# Recognition of Darcynin 1 by an antibody Fv

The target was Darcynin 1 from Pseudomonadota: MITVFVLLKTTREWLRLERSERNRIADTVLSTVLPDNKVTLRMFDAEAFTTKCTDVAMFEAEDMESFYFAIERLRDSELITKPYFEMVDIIPSLENGYKAFEKAS

The starting Fv, with its heavy (H:) and light (L:) chains each numbered sequentially, was: VH: QVQLVQSGAEVKKPGSSVKVSCKASGGRVDSDEIHWVRQAPGQGLEWMGEIVLATGVTDYNQRFKGRVTITADESTSTAYMELSSLRSEDTAVYYCARHRIMLTLSKINIWGQGTLVTVSS VL: DIVMTQTPLSLSVTPGQPASISCRSSQSLVNILGITRLHWYLQKPGQSPQLLIYEGSNRYSGVPDRFSGSGSGTDFTLKISRVEAEDVGVYYCMQSFETPFTFGQGTKLEIK

Predicted starting complex, target first:
């Protein structure tokens, strides 16, 4: 199980869409990115806390290959290619990694 | 802290129009959506429409059948709602409210103080 | 348009007693990510509405923990574990699943 945080920021192209279109595009893209249960996604609002991004997408994947397929689907989607969102950063992480390191030491 | 400050109460005659302002201040507001919601005396809340402050993109409740026009002035962070062909049943408190535009819909969390519009002959 | 139906339309509650308000939507309010587009507002006498619960069950900042939201799909409940005098007002559910956004009729809560 790996955890990867993907930082996303809205573009003016996204802001030019009506709400119904934004909702439709988000639903379509996210169902394409997450076709099965090997990768799950939680979304977090970040704009109140930082100017660097608007959304934090937390991916939890069984393995790196499953995450890689999900992120490639996202990169190819119109959320990124139009662009509607800028992919600001991709931050792979290990839950409790330092604690596990201390035990191995 | 985003705040929404609305224009003052108005008294209007039937057949005229009213334009209510809603100024957003405090923090970054350029990716906000402003919603307009009205409440007739003793009644519930009715959503009228919305506007993206940065781009002026709107969506309207069909119940108002083109009588409502929502506009924005990005330079002043102000949204406007104009209701035309006023009737006595348009007497209500008109609220603006906002949410942040994100990948997923955020919640409407900040409301203006309300503007009473009275339509009487 | 999505119809939102609240019950009851009024409540009279002895201070310290629980209260429960139901909201039913004419269609599911859950999106593909499992996010519920149902929110609860309180309008205290003479005030603007204020957000209490967002996305079905999340308390907004500064809202006391005696308020809780629950439900699924089309049936939602707001509970107040112990009603206090400052809880007086009209409670509304609202859907943000699609435009036009629609509200329940409101539930007026009064102290007995």
């Amino acid at each position: 199980m790996i955890t990867v945080f993907v930082l996303l920021k809205t573009t003016r192209e996204w802001l030019r869409l009506e709400r119904s279109e934004r909702n439709r595009i988000a639903d379509t893209v996210l169902s394409t990115v997450l076709p099965d249960n090997k990768v799950t996604l939680r979304m977090f609002d970040a704009e109140a806390f930082t100017t660097k991004c608007t959304d934090v997408a937390m991916f939890e994947a069984e393995d790196m290959e499953s995450f890689y397929f999900a992120i490639e689907r996202l990169r190819d989607s119109e959320l990124i290619t139009k662009p509607y969102f800028e992919m600001v950063d991709i931050i792979p992480s290990l839950e409790n990694g330092y604690k596990a390191f201390e035990k191995a030491s | 802290q985003v705040q929404l400050v609305q224009s003052g109460a108005e008294v209007k005659k039937p057949g005229s129009s009213v334009k209510v302002s809603c100024k957003a201040s405090g923090g970054r507001v350029d990716s906000d959506e402003i919603h307009w919601v009205r409440q007739a005396p003793g009644q519930g809340l009715e959503w009228m429409g919305e506007i993206v402050l940065a781009t002026g993109v709107t969506d309207y409740n069909q119940r108002f059948k083109g009588r409502v026009t929502i506009t924005a002035d990005e330079s002043t962070s102000t949204a406007y709602m104009e209701l035309s062909s006023l009737r006595s049943e348009d007497t209500a408190v008109y609220y603006c409210a906002r949410h942040r535009i994100m990948l997923t819909l955020s919640k409407i969390n900040i409301w203006g103080q309300g503007t009473l519009v009275t339509v009487s002959s | 348009d999505i119809v939102m139906t609240q019950t009851p339309l009024s409540l009279s509650v002895t201070p310290g007693q629980p209260a429960s308000i139901s909201c039913r939507s004419s269609q599911s309010l859950v999106n593909i990510l499992g996010i519920t587009r149902l929110h609860w507002y309180l309008q205290k006498p003479g005030q603007s509405p204020q957000l209490l619960i967002y996305e079905g069950s999340n308390r907004y900042s500064g809202v006391p923990d005696r308020f809780s939201g629950s439900g699924s799909g089309t049936d939602f409940t707001l509970k107040i574990s112990r009603v206090e005098a400052e809880d007086v007002g009209v409670y509304y559910c609202m859907q943000s699943f699609e435009t036009p956004f629609t509200f329940g009729q409101g539930t007026k809560l009064e102290i007995k």

Every structure and binding effect described here was predicted by computation, not measured.

## The heavy-chain loops and their neighbours

The first mutant carried H:T55M in CDR-H2. H:Thr55 hydrogen-bonded to the backbone of target Leu15 and lay against Leu15 and Arg16 (residues without a prefix are the target's). Built from the starting Fv, which served as the initial working design, the mutant was predicted to be a far weaker binder and was dropped. It could not be placed reliably on the target, but methionine lacks the bonding hydroxyl and may also have been too long.

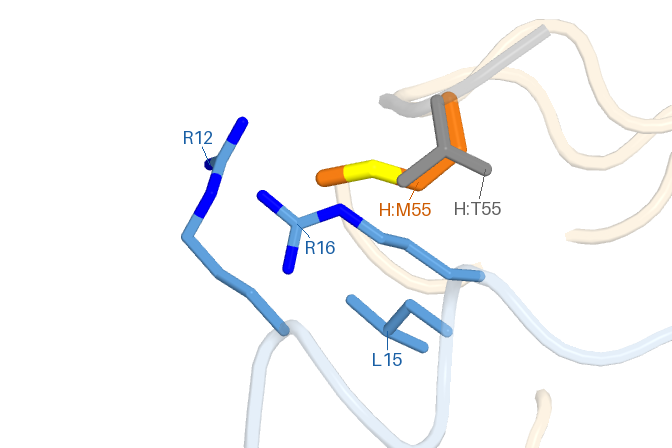
H:T55M near target Arg12, Leu15 and Arg16, with the old side chain gray, the new one orange and target residues blue. Throughout, dashed lines are the polar contacts of just the one model drawn; some don't hold up in repeat predictions, and the text doesn't count them.

H:A54S altered the adjacent residue, whose backbone hydrogen-bonded to Arg12. The edit was classed as preserving predicted affinity and was not kept. Serine made the same bond, as might be expected of a contact that uses the main chain.

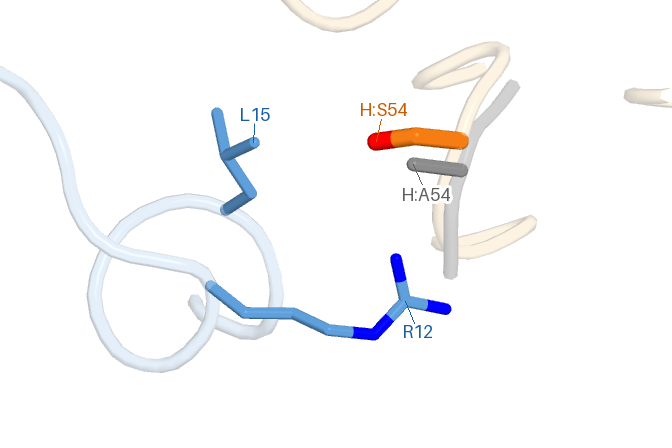
H:A54S near target Arg12 and Leu15.

H:H35S shortened a CDR-H1 histidine that only grazed Arg19. Modelled binding was likely on par with the working design, which stayed unchanged. Serine made no lasting contact. Among the shifts elsewhere, H:Ser106 gained a hydrogen bond to Arg19 and H:Glu74 lost its salt bridge to Arg12, so gains and losses may have cancelled.

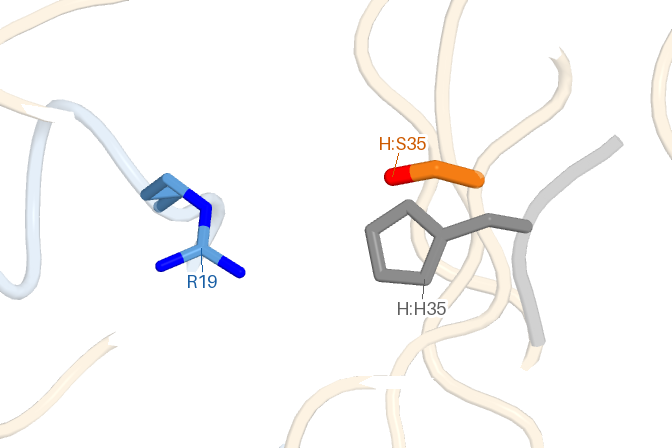
H:H35S near target Arg19.

H:M102Y replaced a CDR-H3 methionine that rested against Asp45 and Asp55. Swapped into the working design, it impaired predicted binding and was set aside. No dependable model of the complex emerged, though a rigid ring may have fitted poorly where a flexible chain had lain.

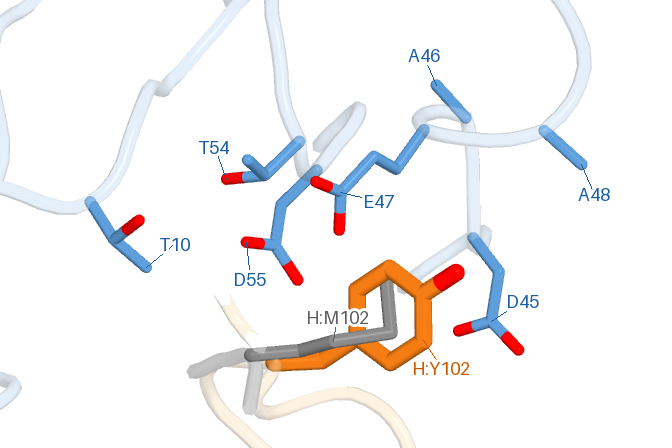
H:M102Y among target residues including Asp45, Glu47 and Asp55.

H:V52I and L:I32H were made together. H:Val52 brushed Leu15 and Arg22, while L:Ile32 in CDR-L1 lay against target Ser31. The mutant was predicted to bind neither more strongly nor more weakly, and neither edit was retained. H:Ile52 settled against Leu15 and L:His32 against Asp27, suggesting some tolerance at both sites, although opposing effects could not be excluded.

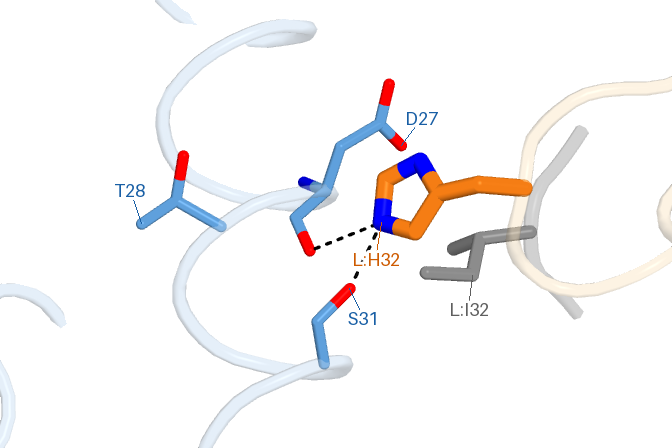
L:I32H near target Asp27, Thr28 and Ser31.

## Around target Arg19

H:E33Y removed a CDR-H1 glutamate that formed salt bridges with Arg19 and Arg22. The edit lowered computed affinity, and the glutamate stayed. The mutant's binding geometry was uncertain, but the likely cost was the loss of a negative charge shared by two arginines.

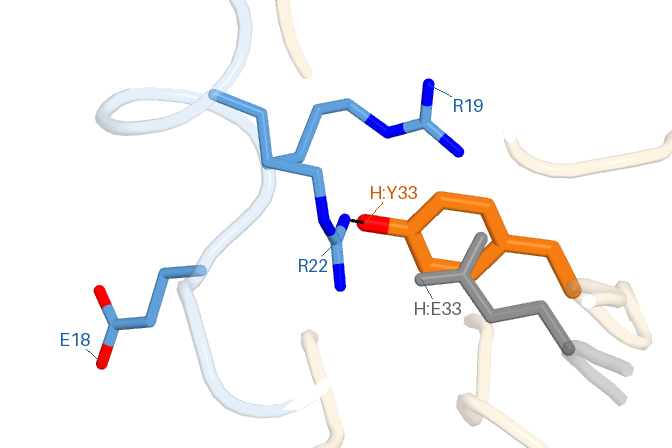
H:E33Y near target Glu18, Arg19 and Arg22.

L:T99Y enlarged a CDR-L3 threonine that leaned on Arg19. The prediction was for much looser binding than the working design, and the edit was discarded. Without a trustworthy structure the cause remained open; the ring may have been too bulky for this approach to the arginine.

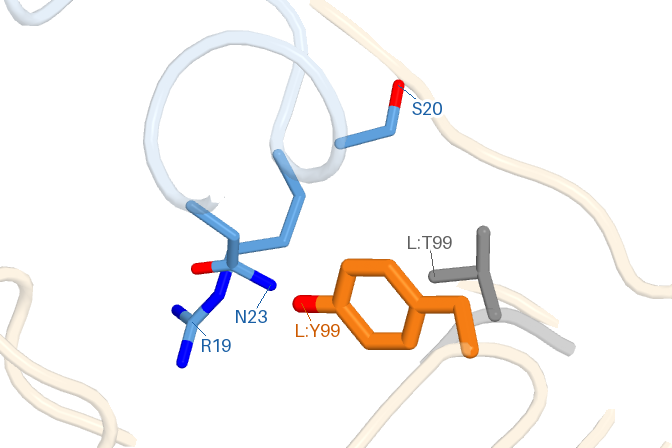
L:T99Y near target Arg19, Ser20 and Asn23.

H:S106F changed a CDR-H3 serine that had no persistent target contact. It boosted predicted binding, and the mutant became the working design. H:Phe106 lay against Arg19, H:Arg98 gained a salt bridge to Glu47, and H:Leu103 reached Ala26 and Leu30, while H:Ser31 lost its bond to Glu47 and L:Ile32 left target Ser31. Aromatic faces pair well with arginine, but the benefit may equally have come from the wider resettling of the loop.

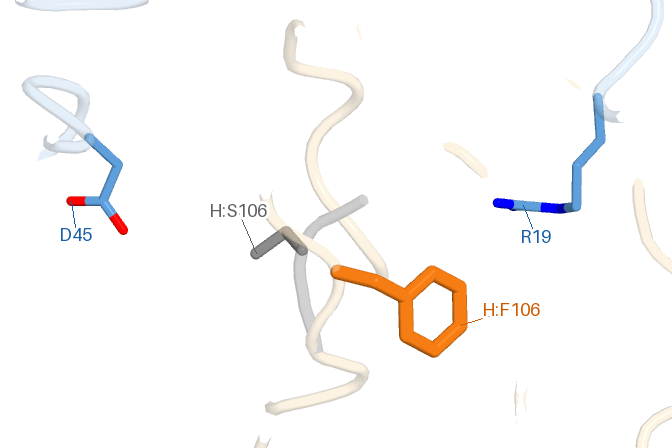
H:S106F near target Arg19 and Asp45.

## CDR-L1 and the target helix

H:V57Y was combined with L:L33H. H:Val57 touched Arg16 and Glu18, and L:Leu33 touched Asp27 and Leu30. This mutant was modelled as by far the weaker binder, and the working design stood. H:Tyr57 kept only Glu18, while L:His33 gave up Leu30 and hydrogen-bonded to target Ser31 and the Asp27 backbone. H:Leu103 also left Leu30. The new polar bonds apparently did not repay the lost packing, though neither edit could be blamed alone.

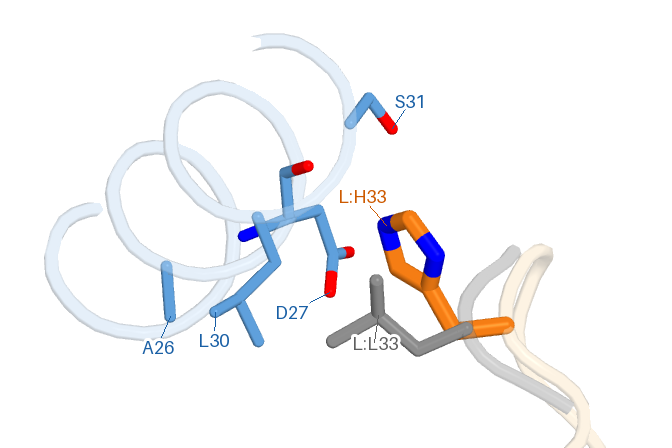
L:L33H near target Ala26, Asp27, Leu30 and Ser31.

The next mutant paired H:R28N with L:N31Y. H:Arg28 in CDR-H1 held its positive charge near that of Lys9, and L:Asn31 scarcely reached Asp27. The pair was rated as enhancing predicted affinity, and both edits entered the working design. H:Asn28 only skimmed Thr51, whereas L:Tyr31 lay against Asn23 and hydrogen-bonded to it. H:Leu105 gained Met43 and Phe44, although H:Leu103 lost Leu30. Relief of repulsion and added contact could both have helped, and their shares were not separated.

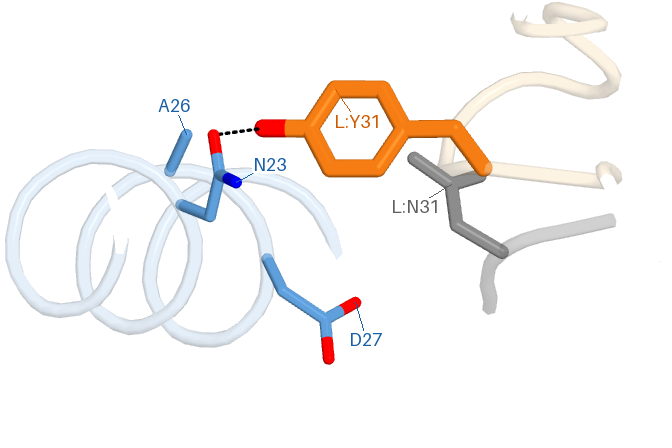
L:N31Y near target Asn23, Ala26 and Asp27.

## CDR-H3 and the target strands

H:T104Y replaced a threonine that sat against Met43. Computed binding was likely looser than in the working design, so the threonine remained. Tyrosine kept Met43 and reached Leu30, but L:Leu33 lost Leu30 and H:Leu105 lost Asp45. The new contact seemed to come at its neighbours' expense.

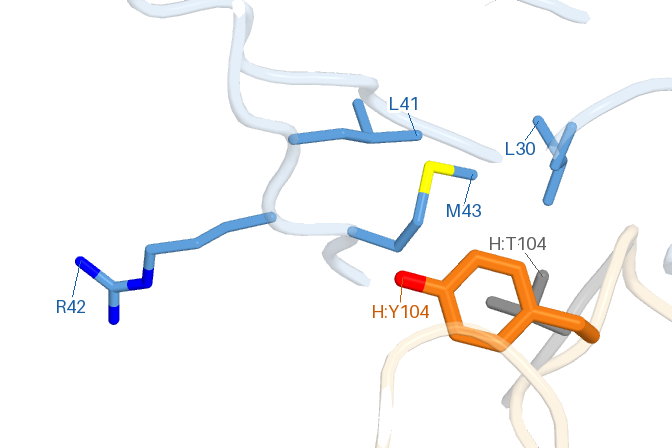
H:T104Y near target Leu30, Leu41, Arg42 and Met43.

H:T104F changed the same threonine, this time alongside L:F97Y at a CDR-L3 residue in marginal contact with Asn23. Together they left predicted binding essentially unaltered and were not adopted. H:Phe104 touched Ala26, Leu30 and Met43, L:Tyr97 found no stable partner, and H:Phe106 came off Arg19. Tyrosine's hydroxyl may thus have been the liability at H:104, but the second edit clouded the comparison. Neither mutant showed a net benefit from a ring there.

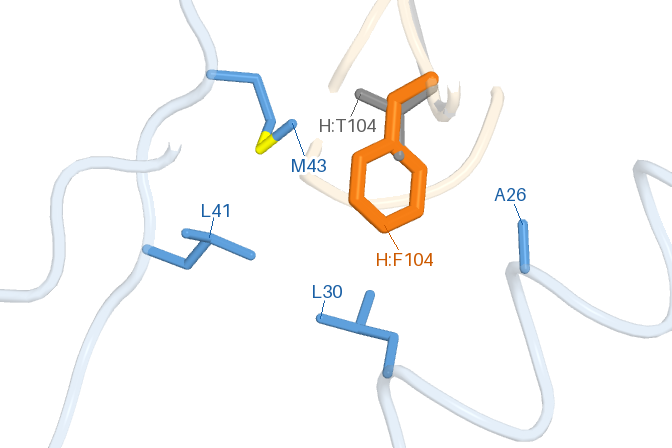
H:T104F near target Ala26, Leu30, Leu41 and Met43.

H:R100S was made with L:F101K. H:Arg100 lay along Glu47 and Thr54 and hydrogen-bonded to the Cys53 backbone, while L:Phe101 rested on Arg19. The resulting mutant was predicted to be the weaker binder and was not carried forward. H:Ser100 retained only Glu47, and L:Lys101 brought a positive charge close to Arg19. Lost reach, new repulsion or both could have accounted for the decline.

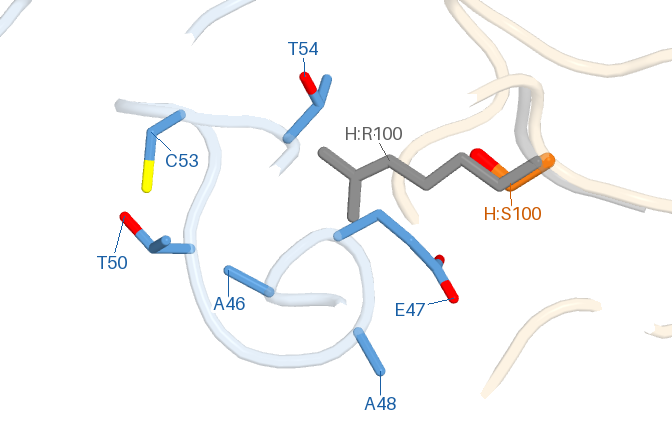
H:R100S among target residues including Glu47, Cys53 and Thr54.

H:L105Y replaced a leucine spanning Met43, Phe44 and Asp45. The prediction marked it as affinity-lowering, and leucine was kept. Tyrosine added a hydrogen bond to the Met43 backbone but no longer touched Asp45, and H:Met102 lost Asp55. The fit of the loop probably mattered more than the extra bond.

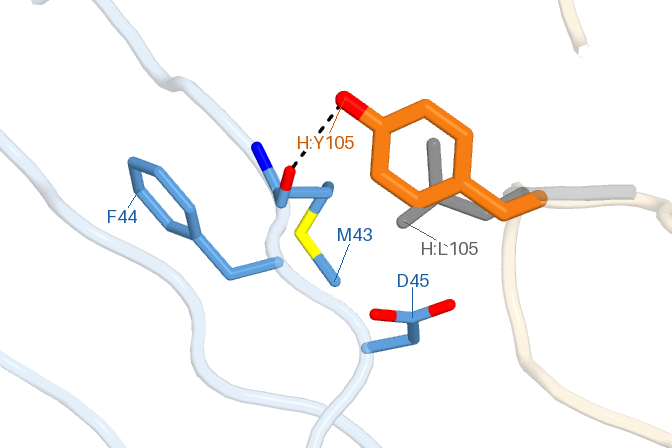
H:L105Y near target Met43, Phe44 and Asp45.

## The CDR-H3 residues facing Arg19

H:H99E replaced a histidine that had hydrogen-bonded to Arg19 in the starting Fv but hardly met it in the working design. Predicted binding was likely tighter, and the edit joined the working design. H:Glu99 formed a salt bridge with Arg19, as H:Glu33 and H:Glu50 did. With no other contact changing, charge pairing was the simplest explanation.

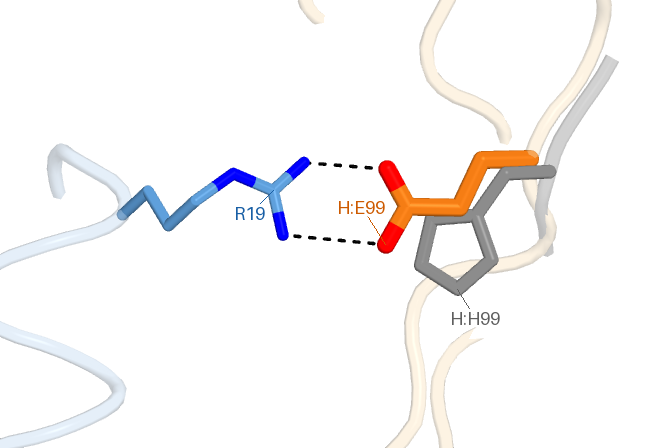
H:H99E near target Arg19.

H:F106S and L:F97S removed two rings, the first lying on Arg19 and the second just grazing Asn23. Swapped into the working design, they did not appreciably alter predicted binding and were not kept. Each serine only brushed the same partner, while new hydrogen bonds joined the H:Met102 backbone to Trp14 and L:Arg37 to Asn23. The ring at H:106 appeared dispensable in this setting, perhaps because these bonds compensated or because H:Glu99 now engaged Arg19.

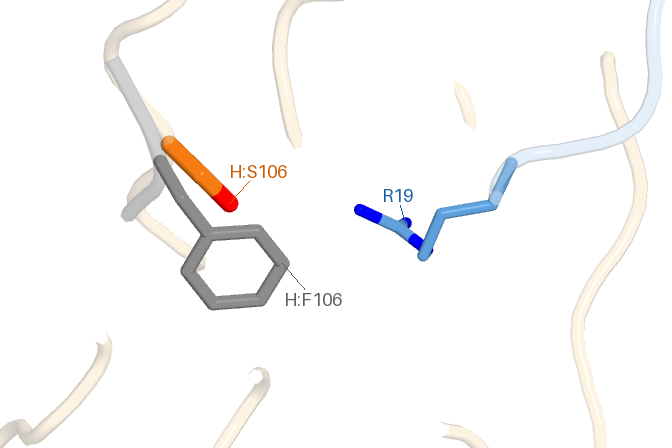
H:F106S near target Arg19.

## The whole interface

The best design carried H:R28N, H:H99E, H:S106F and L:N31Y. It was predicted to bind far better than the starting Fv, with a confidently modelled interface.

Its sequence was: VH: QVQLVQSGAEVKKPGSSVKVSCKASGGNVDSDEIHWVRQAPGQGLEWMGEIVLATGVTDYNQRFKGRVTITADESTSTAYMELSSLRSEDTAVYYCARERIMLTLFKINIWGQGTLVTVSS VL: DIVMTQTPLSLSVTPGQPASISCRSSQSLVYILGITRLHWYLQKPGQSPQLLIYEGSNRYSGVPDRFSGSGSGTDFTLKISRVEAEDVGVYYCMQSFETPFTFGQGTKLEIK

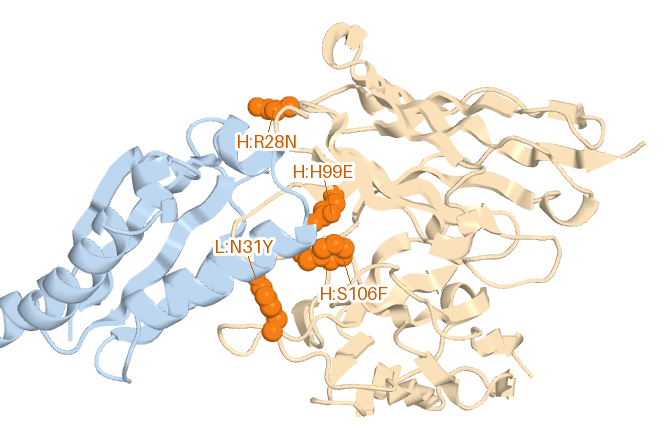
The final complex, with the target pale blue, the binder pale orange and the side chains that differ from the start as orange spheres.

The predictions favored an acidic setting for target Arg19, supplied by glutamates at H:33, H:50 and H:99, with H:Glu33 also bridging to Arg22. L:Phe101 and H:Phe106 added aromatic contact, although the value of the latter seemed to depend on context. Basic side chains suited the target's acidic patch, where H:Arg98 and H:Arg100 met Glu47 and H:Lys107 met Asp45.

Along CDR-H3, the favored design kept the nonaromatic H:Met102, H:Thr104 and H:Leu105 around H:Leu103, which was never varied and nestled among Trp14, Ala26, Met43, Leu79 and Phe85. It also kept a small hydroxyl-bearing residue at H:55 for the Leu15 backbone and aliphatic residues at H:57 and L:33. A neutral H:28 and a tyrosine at L:31 were favored as a pair.

The predictions argued against methionine at H:55 and against tyrosine at H:33, H:102, H:104, H:105 or L:99. Less directly, they also disfavored a positive charge beside Arg19 and the trading of established packing for new hydrogen bonds.